The target is a transposase IS200-like domain-containing protein from Candidatus Raymondbacteria bacterium, and the sequence shown may be only one domain of it: MIHYNIHSFENTKPFLITPLALMCCENLMKCHAEKKIVIHAFCLMPNHLHLCVDGVFEKTKSVVDRWKSFTTHESWKHGWKGKLWQERYLPKEINSEKGESEVMEYVLWNPERAGLVSIWKEWPYWAEPPYGKIGWRKTGEAVSGLAPIETKT

The binder is a nanobody, a single antibody domain that grips its target mainly through three loops, CDR1 to CDR3. The first working design is: QVQLQESGGGLVQAGGSLRLSCAASGSDFVILSPGWYRQAPGKQRELVAHSSLRRETEYADSVKGRFTISRDNAKNTVYLQMNSLKPEDTAVYYCNAFVIEDDGSTGDYWGQGTQVTVSS

Structure prediction before any mutation:
């Protein structure tokens, strides 16, 4: 498993802009749905993304870099100007089942640990596919439990 | 790198109490799961207490109800409160922590150990 920790340019807070944050999350999930990347978990914080993916660094990095470039261009439609992301980031490989589980817990719990919400599942910008918080797909109120992208019909 | 340092060990009479501390130091890191282990002479190291990031706890059966693991994230310190101590609790106690550093690196770290001796 690979953990990506990707910061906004100059640690600004672009993801307080709801349409921008939703655009980033929706496009990341599209990459997963199209099998370009296999996502174990992500959480989009106000100034950074935590992303856990299956595979190897070289294969996943190209997908992440294209996603960064795409979301930068799309961010301008939501009032953002200039660079969205820091250029450099250091992905880390996690090679044990214990390490994978605990890093995924860290990723998902980040908003609660940061004091942004009382219960981590109430944060609008997270997924553990096939499950996710519905708020990242809406401009409205997040609901508890499974997201509309649930595999049930 | 992260370093772990135990303190609070010593000699105590049976039925007494001790509080072990484990201070973690280093550049920006988060303790994901702390643990306490012990090793008596001639025995293998055994789990005493473990806690997850969300504070789910696990205890050895021999210490349940007597020992409590806790943490102070502001001080990067892990504690083991040991009550109703018995001579069979005599061992070297080791702090263990699985951590994530600010660059995303993870590591499993051990302290040097602190002696606990419980006299009858």
């Amino acid at each position: 498993m690979i953990h990506y920790n990707i910061h906004s340019f100059e640690n600004t807070k672009p993801f307080l802009i709801t349409p921008l944050a939703l655009m980033c999350c929706e496009n990341l999930m599209k990459c997963h749905a199209e099998k370009k990347i296999v996502i174990h978990a992500f959480c989009l914080m106000p100034n950074h993304l935590h992303l856990c993916v299956d595979g190897v660094f070289e294969k996943t990095k190209s997908v992440v870099d294209r996603w960064k470039s795409f979301t930068t261009h799309e961010s301008w439609k939501h009032g953002w100007k200039g660079k969205l992301w820091q250029e450099r980031y250091l992905p880390k490989e996690i090679n044990s089942e214990k390490g994978e589980s605990e890093v995924m817990e860290y990723v998902l719990w980040n908003p609660e640990r940061a004091g942004l919400v009382s219960i981590w599942k109430e944060w609008p910008y997270w997924a553990e596919p096939p499950y996710g918080k519905i708020g990242w797909r809406k401009t409205g109120e997040a609901v508890s439990g499974l997201a509309p992208i649930e595999t049930k019909t | 790198q992260v370093q772990l340092q135990e303190s609070g060990g010593g000699l105590v009479q049976a039925g007494g109490s001790l509080r072990l501390s484990c201070a973690a130091s280093g550049s920006d890191f988060v303790i994901l799961s702390p643990g306490w282990y012990r090793q008596a002479p001639g025995k293998q190291r055994e789990l005493v207490a473990h806690s997850s990031l969300r504070r789910e706890t696990e205890y050895a059966d021999s210490v349940k109800g007597r020992f409590t693991i806790s943490r102070d994230n502001a001080k990067n310190t892990v504690y083991l409160q040991m009550n109703s101590l018995k001579p069979e609790d005599t061992a070297v106690y080791y702090c263990n922590a699985f951590v994530i550093e600010d660059d995303g690196s993870t590591g499993d770290y051990w302290g040097q150990g602190t002696q606990v001796t419980v006299s009858s």

Numbering runs sequentially along each chain, so nanobody positions do not follow the usual antibody schemes. Every structure and outcome here is a computer prediction; no assay stands behind any of them.

The site centers on a target helix. Its residues E102, V103, E105, Y106, W109 and R113 face the nanobody, with G99 nearby, K92 on a neighboring strand and W120 on another helix. The surface therefore mixes acidic glutamates, bulky aromatics and a few basic residues.

In the starting model, the binder's CDR1 places V30 against Y106 and R113, and L32 against E102, V103 and Y106, while S33 hydrogen-bonds to E102. In CDR2, L53 covers E105, Y106 and W109, and R54 packs on E105, W109 and W120 while pairing its positive charge with E105. In CDR3, F98 rests on G99 and E102, I100 on Y106, D103 forms a salt bridge with K92, and S105 hydrogen-bonds to K92.

Each mutant below is compared with the working design of the moment.

## Mutant 1: S33H/D103E

S33H/D103E is predicted to render the binder much less potent at binding the target. The working design is unchanged. Before the change, S33 hydrogen-bonds to the target's E102 and D103 pairs with K92. For the mutant, the model finds no placement it can trust, so the new contacts cannot be read. Both replacements are larger than the originals, and the extra bulk may be hard to fit, though the pair cannot be separated.

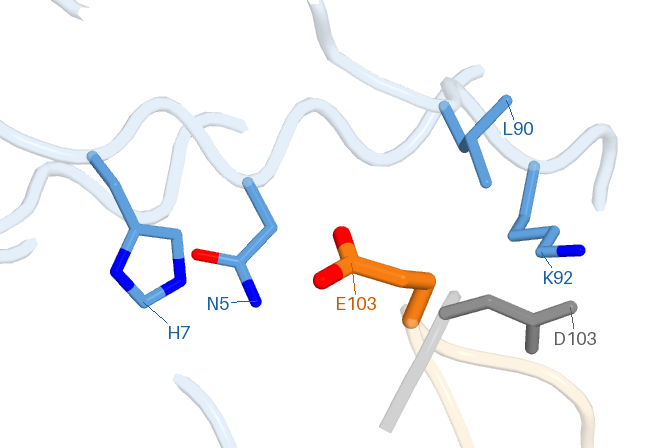
Close-up of D103E near target residues N5, H7, L90 and K92, with the old side chain gray, the new one orange and the target's residues blue. Each close-up shows one of several predicted models, with close polar atoms joined by dashes; the description keeps to bonds found in a majority of the models.

## Mutant 2: H50L/G104Q

From what the model says, H50L/G104Q likely has no effect on binding. The working design stays as it is. Binder residue 50 makes only slight contact either way. Q104 gains more: its backbone hydrogen-bonds to the target's H3, its side chain bonds to the backbone of L90, and it packs on K92. D103 picks up hydrogen bonds to N5 and to the target's own H50, but loses its salt bridge with K92. The hydrogen bonds from S33 to E102 and S105 to K92 also go. Gains and losses may simply offset each other.

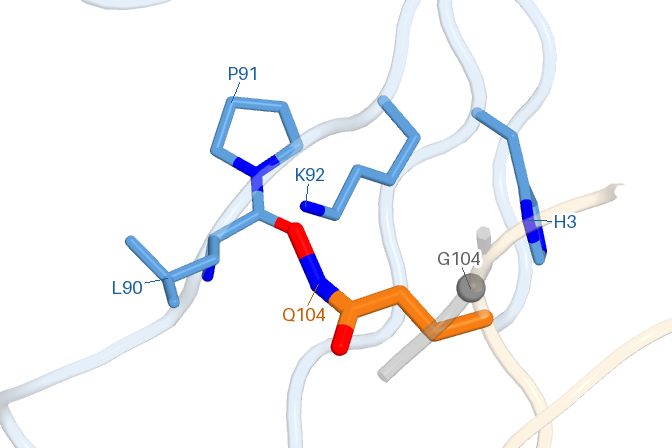
Close-up of G104Q near target residues H3, L90, P91 and K92.

## Mutant 3: L32N/I100L/D102W/S105G

Introducing L32N/I100L/D102W/S105G into the binder is predicted to lower its affinity for the target. None of the four is carried forward. In the working design, L32 packs on E102, V103 and Y106, I100 packs on Y106, S105 hydrogen-bonds to K92, and D102 only grazes N5. The mutant has no dependable modelled pose. One possible factor is that N32 puts a polar side chain where a greasy one met V103 and Y106, but four edits moved together.

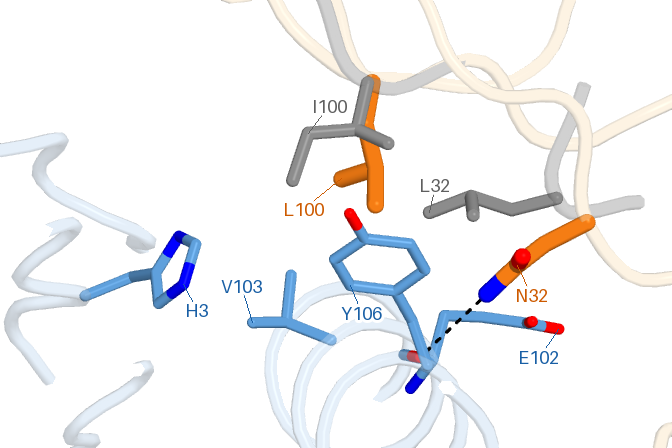
Close-up of L32N and I100L near target residues H3, E102, V103 and Y106.

## Mutant 4: S33G

S33G is predicted to render the binder more potent at binding the target. It becomes part of the working design, and as a single edit it earns the credit alone. The hydrogen bond from S33 to E102 disappears, leaving G33 in only slight contact with that residue. Elsewhere, the binder's H50 now hydrogen-bonds to E102, S52 to E105 and N96 to K98. Glycine has no side chain, which may let its neighbors settle closer to the helix.

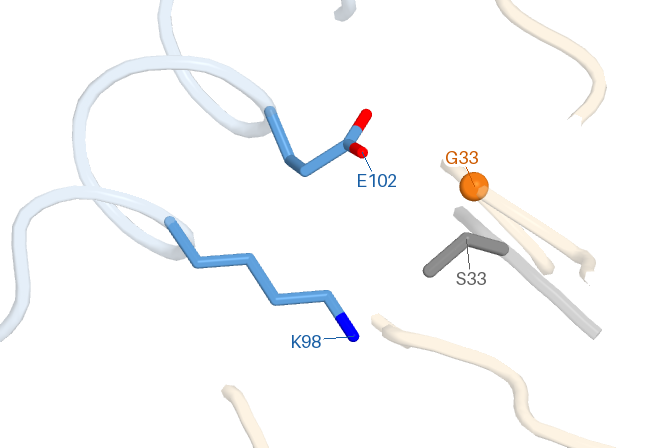
Close-up of S33G near target residues K98 and E102.

## Mutant 5: L53F/F98N/D103L/G104E

From what the model says, L53F/F98N/D103L/G104E likely diminishes binding, and by a wide margin. The working design stands. There, L53 packs on E105, Y106 and W109, F98 on K98, G99 and E102, and D103 pairs with K92, while G104 meets K92 only lightly. No reliable pose emerges for the mutant. Replacing aromatic F98 with small, polar asparagine may cost packing, but the four edits cannot be told apart.

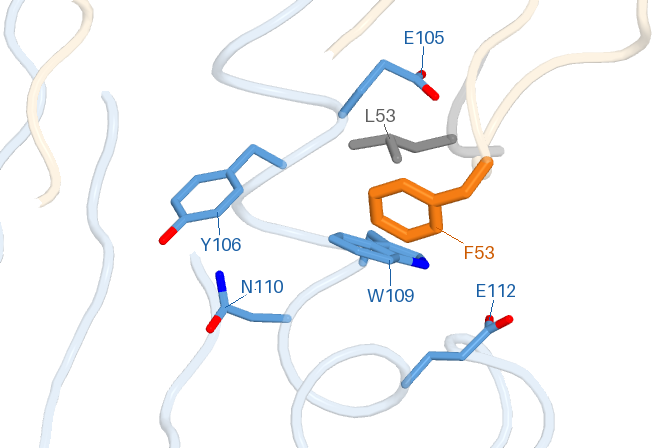
Close-up of L53F, laid onto the earlier design's pose, near target residues E105, Y106, W109, N110 and E112.

## Mutant 6: L53I/G104D

Introducing L53I/G104D into the binder is predicted to raise its affinity for the target. Both edits are carried forward. I53 still packs on E105 and W109 but gives up Y106. D104 packs on H3 and N5 and hydrogen-bonds to N5, where G104 barely met K92. The salt bridge between D103 and K92 is lost. The likeliest gain is that aspartate offers polar N5 a partner that glycine, without a side chain, cannot; still, the two edits arrived together.

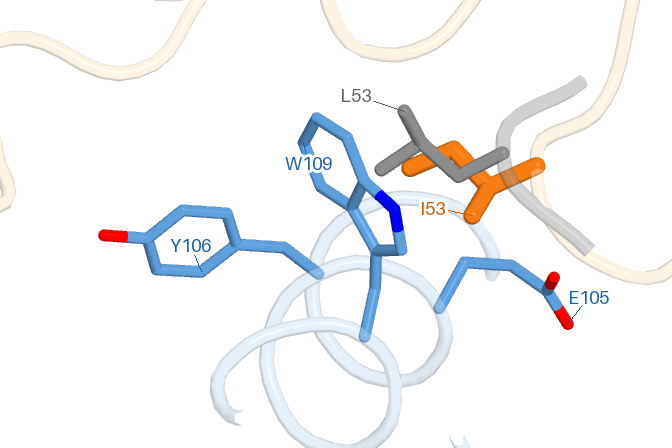
Close-up of L53I near target residues E105, Y106 and W109.

## Mutant 7: L32V/P34A/S52T/E56L

L32V/P34A/S52T/E56L is predicted to render the binder more potent at binding the target. All four edits join the working design. V32 keeps the packing on E102 and Y106 and adds E105. T52 hydrogen-bonds to E105 and packs on it, where S52 made slight contact. L56 touches E105 lightly, and residue 34 has no steady contact before or after. Nearby, R54 adds packing on W109 but loses a backbone hydrogen bond to E105, R55 gains a salt bridge with E112, and I100 reaches V103. Threonine keeps serine's hydroxyl and adds a methyl group, which may help at E105.

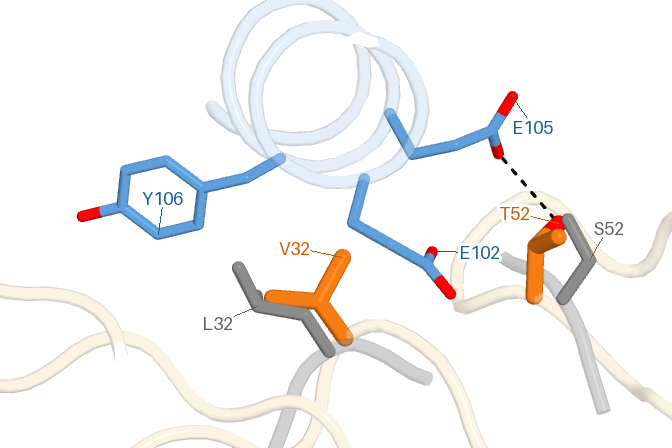
Close-up of L32V and S52T near target residues E102, E105 and Y106.

## Mutant 8: V32F/I100M/D103G/D104E

From what the model says, V32F/I100M/D103G/D104E likely diminishes binding, and strongly. Nothing is carried forward. The working design has V32 on E102, E105 and Y106, I100 on V103 and Y106, and D104 packed on H3 and N5 with a hydrogen bond to N5; D103 only brushes K92. The mutant's own contacts are too uncertain to describe. Phenylalanine is much bulkier than valine and may crowd the helix, though any of the four could be responsible.

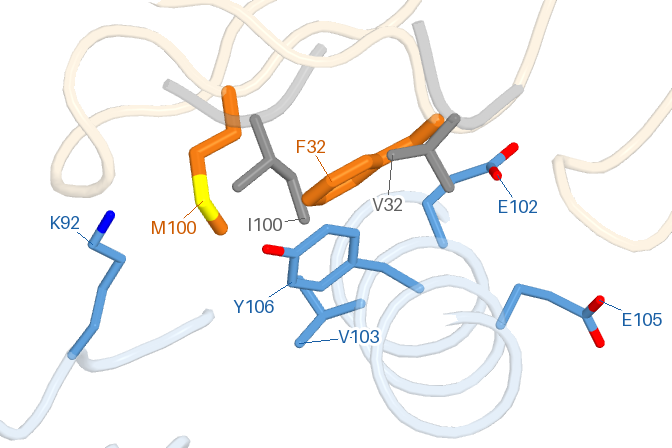
Close-up of V32F and I100M near target residues K92, E102, V103, E105 and Y106.

## Mutant 9: I53V/D103N/S105T/D108T

Introducing I53V/D103N/S105T/D108T into the binder is predicted to keep its affinity for the target about where it was. The working design does not change. V53 packs on E105 and W109 just as I53 does, and residues 103 and 105 keep their faint contact with K92. T108 loses the salt bridge that D108 makes with K98. R54 also drops its packing on W109 and I100 its packing on V103, while V30 gains Y106. Valine and isoleucine are both compact and nonpolar, which probably explains the unchanged contacts at 53.

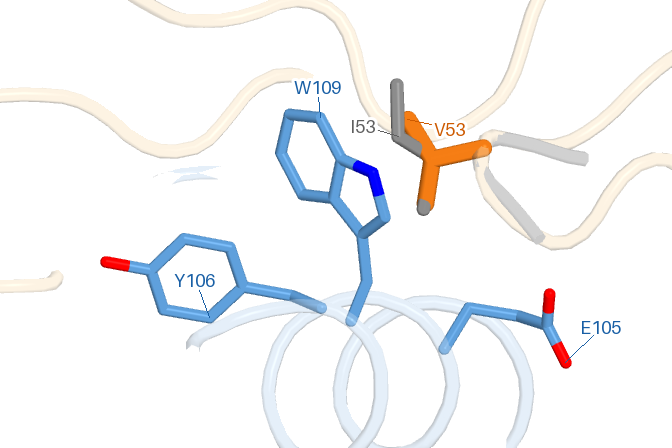
Close-up of I53V near target residues E105, Y106 and W109.

## Mutant 10: G33H/R54F

G33H/R54F is predicted to render the binder far less potent at binding the target. Both edits are dropped. H33 actually gains contacts, hydrogen-bonding to E102 and E105 and packing on E102. F54 still packs on E105, W109 and W120, but it loses L108 and both of R54's salt bridges, to E105 and E128. The hydrogen bonds from the binder's H50 to E102 and from T52 to E105 vanish too. Losing a positive charge among glutamates is a plausible cause, although H33 may contribute.

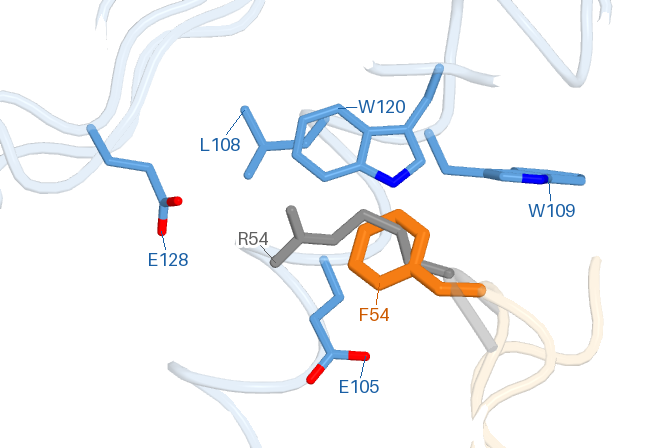
Close-up of R54F near target residues E105, L108, W109, W120 and E128.

## Mutant 11: V32L/I53L/F98N/D104V

From what the model says, V32L/I53L/F98N/D104V likely diminishes binding by a large amount. The working design holds. It has V32 on E102, E105 and Y106, I53 on E105 and W109, F98 on K98, G99 and E102, and D104 bonded to N5. What replaces these contacts is unclear, since the model does not commit to a pose. Valine's nonpolar side chain cannot hydrogen-bond to N5 as aspartate does, which may be part of the loss.

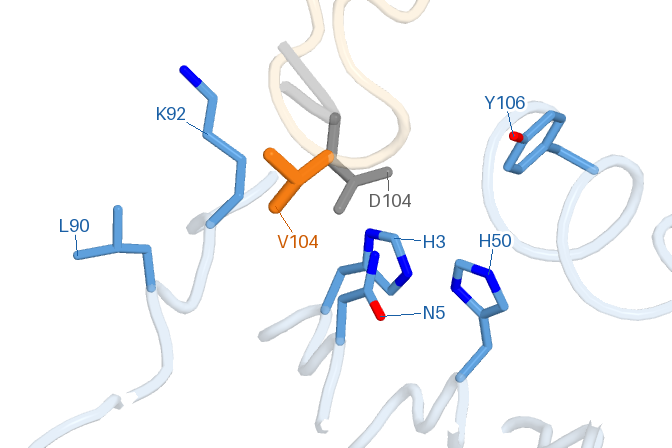
Close-up of D104V near target residues H3, N5, H50, L90, K92 and Y106.

## Mutant 12: R55S/F98N

Introducing R55S/F98N into the binder is predicted to lower its affinity for the target sharply. Neither edit is kept. R55 forms a salt bridge with E112, and F98 packs on K98, G99 and E102. The mutant's pose is not trustworthy enough to show what follows. Serine carries no charge to pair with E112, a likely handicap, but the share owed to each edit is unknown.

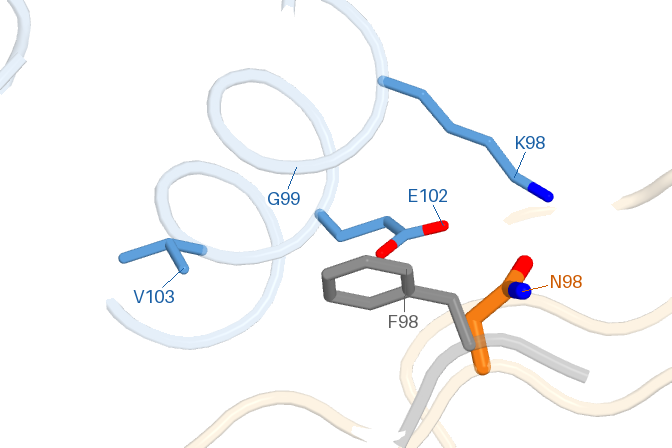
Close-up of F98N near target residues K98, G99, E102 and V103.

## Mutant 13: T52S/F98S

T52S/F98S is predicted to render the binder much less potent at binding the target. The working design remains. T52 hydrogen-bonds to E105 and packs on it, and F98 lies on K98, G99 and E102. Once more the modelled pose is unreliable. Serine is far smaller than phenylalanine and has no aromatic ring, so lost packing at 98 is a reasonable suspicion, with T52S a possible partner in the damage.

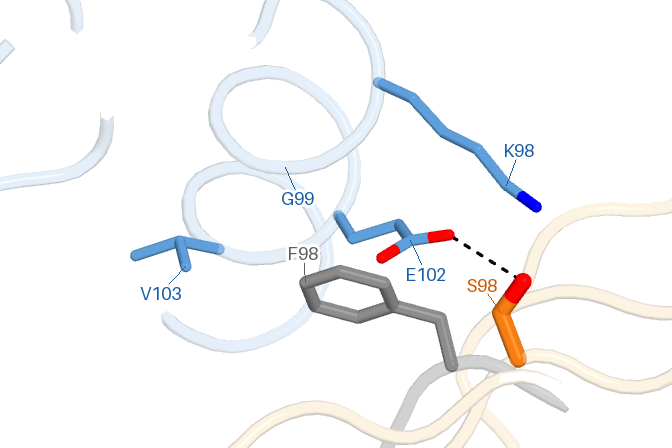
Close-up of F98S near target residues K98, G99, E102 and V103.

## Mutant 14: T52N

From what the model says, T52N likely diminishes binding, again heavily. This lone edit is not carried forward. Surprisingly, N52 keeps both the hydrogen bond to E105 and the packing on it. The losses lie nearby: V30 leaves W109, and V32 and R54 stop packing on E105, while S105 gains a hydrogen bond to K92. The contacts at residue 52 do not explain so large a drop, and the neighboring losses are only a partial clue.

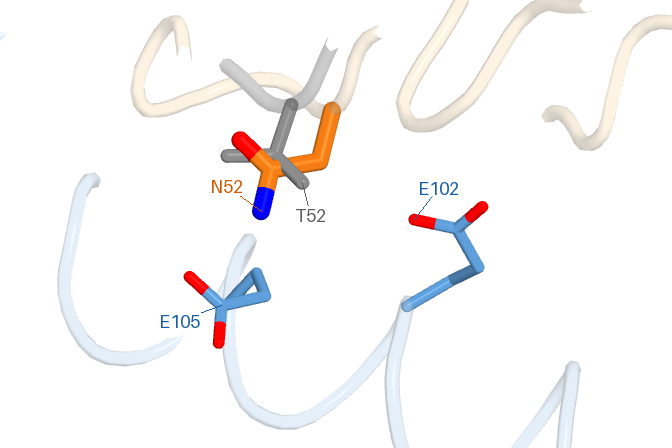
Close-up of T52N near target residues E102 and E105.

## Mutant 15: L56H/I100V

Introducing L56H/I100V into the binder is predicted to raise its affinity for the target. Both edits enter the working design. H56 hydrogen-bonds to E105, which L56 only grazed. V100 keeps its packing on Y106 but lets go of V103. D102 gains a salt bridge with R113. Histidine can hydrogen-bond to a glutamate and leucine cannot, so L56H may help, but neither edit was seen alone.

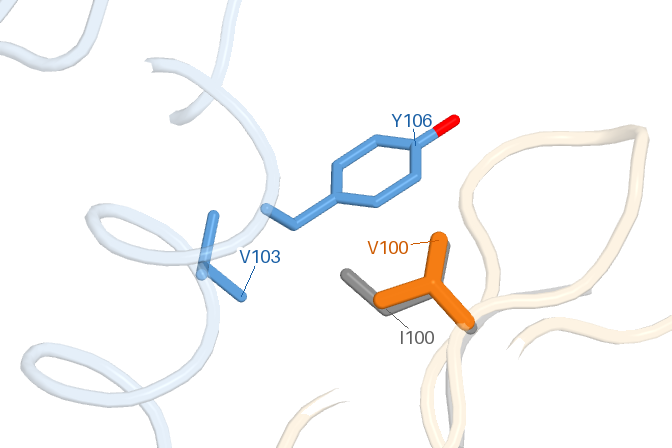
Close-up of I100V near target residues V103 and Y106.

## Mutant 16: R54S/R55H

R54S/R55H is predicted to render the binder far less potent at binding the target. The working design keeps both arginines. R54 packs on E105, L108, W109 and W120 and forms salt bridges with E105 and E128; S54 retains only a hydrogen bond to E105. R55 pairs with E112, whereas H55 has no steady contact. D103 regains its salt bridge with K92, but D102 loses the one with R113. The missing positive charges opposite the glutamates are the likely cause, shared in unknown proportion.

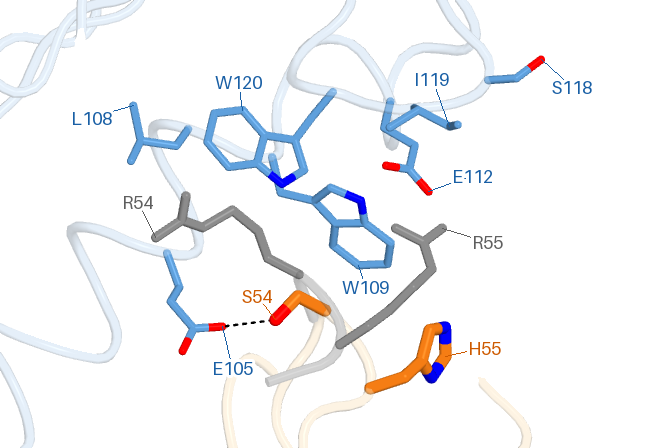
Close-up of R54S and R55H near target residues E105, L108, W109, E112, S118, I119 and W120.

## Mutant 17: I53Y

From what the model says, I53Y likely diminishes binding, and severely. The edit is not carried forward, and here it alone is responsible. Y53 still packs on W109 but loses E105. V30 gains packing on R113 and the backbone of G33 a hydrogen bond to E102, while the salt bridge between D102 and R113 breaks. Tyrosine is much larger than isoleucine and may disturb the close fit around it.

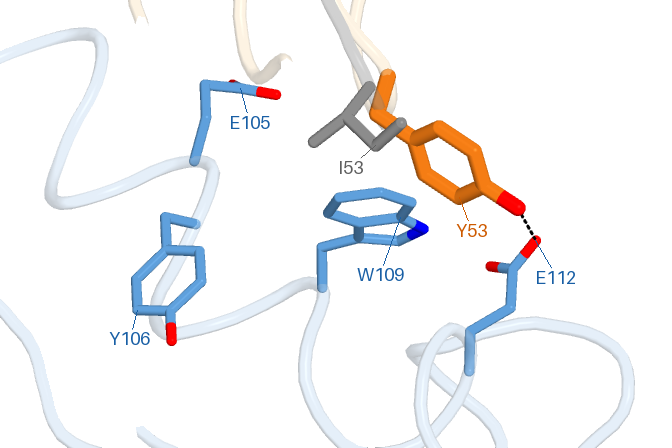
Close-up of I53Y near target residues E105, Y106, W109 and E112.

## The final design

The best design overall is the one set by mutant 15, with a predicted affinity far above that of the start: QVQLQESGGGLVQAGGSLRLSCAASGSDFVIVGAGWYRQAPGKQRELVAHSTIRRHTEYADSVKGRFTISRDNAKNTVYLQMNSLKPEDTAVYYCNAFVVEDDDSTGDYWGQGTQVTVSS

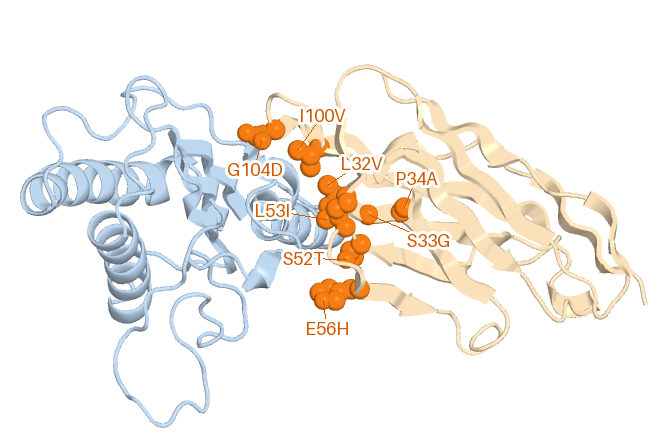
The whole final complex, with the target pale blue, the binder pale orange and the side chains that differ from the start as orange spheres.

## What this target wants from a binder

The predictions favor a nanobody that sets compact nonpolar residues and positive charge against the acidic, aromatic helix. Position 33 is best left small: glycine alone helps, while histidine appears only in mutants that fall far behind. Position 53 suits isoleucine, and valine seems tolerated; tyrosine alone is costly. Valine serves at 32 and 100, but bulkier or polar alternatives there were only seen in groups.

Arginine at 54 and 55 answers E105, E128 and E112, and every mutant lacking either one does much worse, always with a second edit present. Threonine is favored at 52, where asparagine alone is harmful for reasons the contacts leave open. Histidine at 56 adds a plausible hydrogen bond to E105.

In CDR3, keep the aromatic F98: asparagine and serine there always accompany large losses, though never in isolation. Aspartate at 104 suits N5, and D102 can pair with R113. The salt bridges from D103 to K92 and D108 to K98 look less critical, since designs without one or the other hold their predicted strength. Above all, avoid judging by contact alone: H33 and N52 both touch the target well in mutants predicted to bind far more weakly.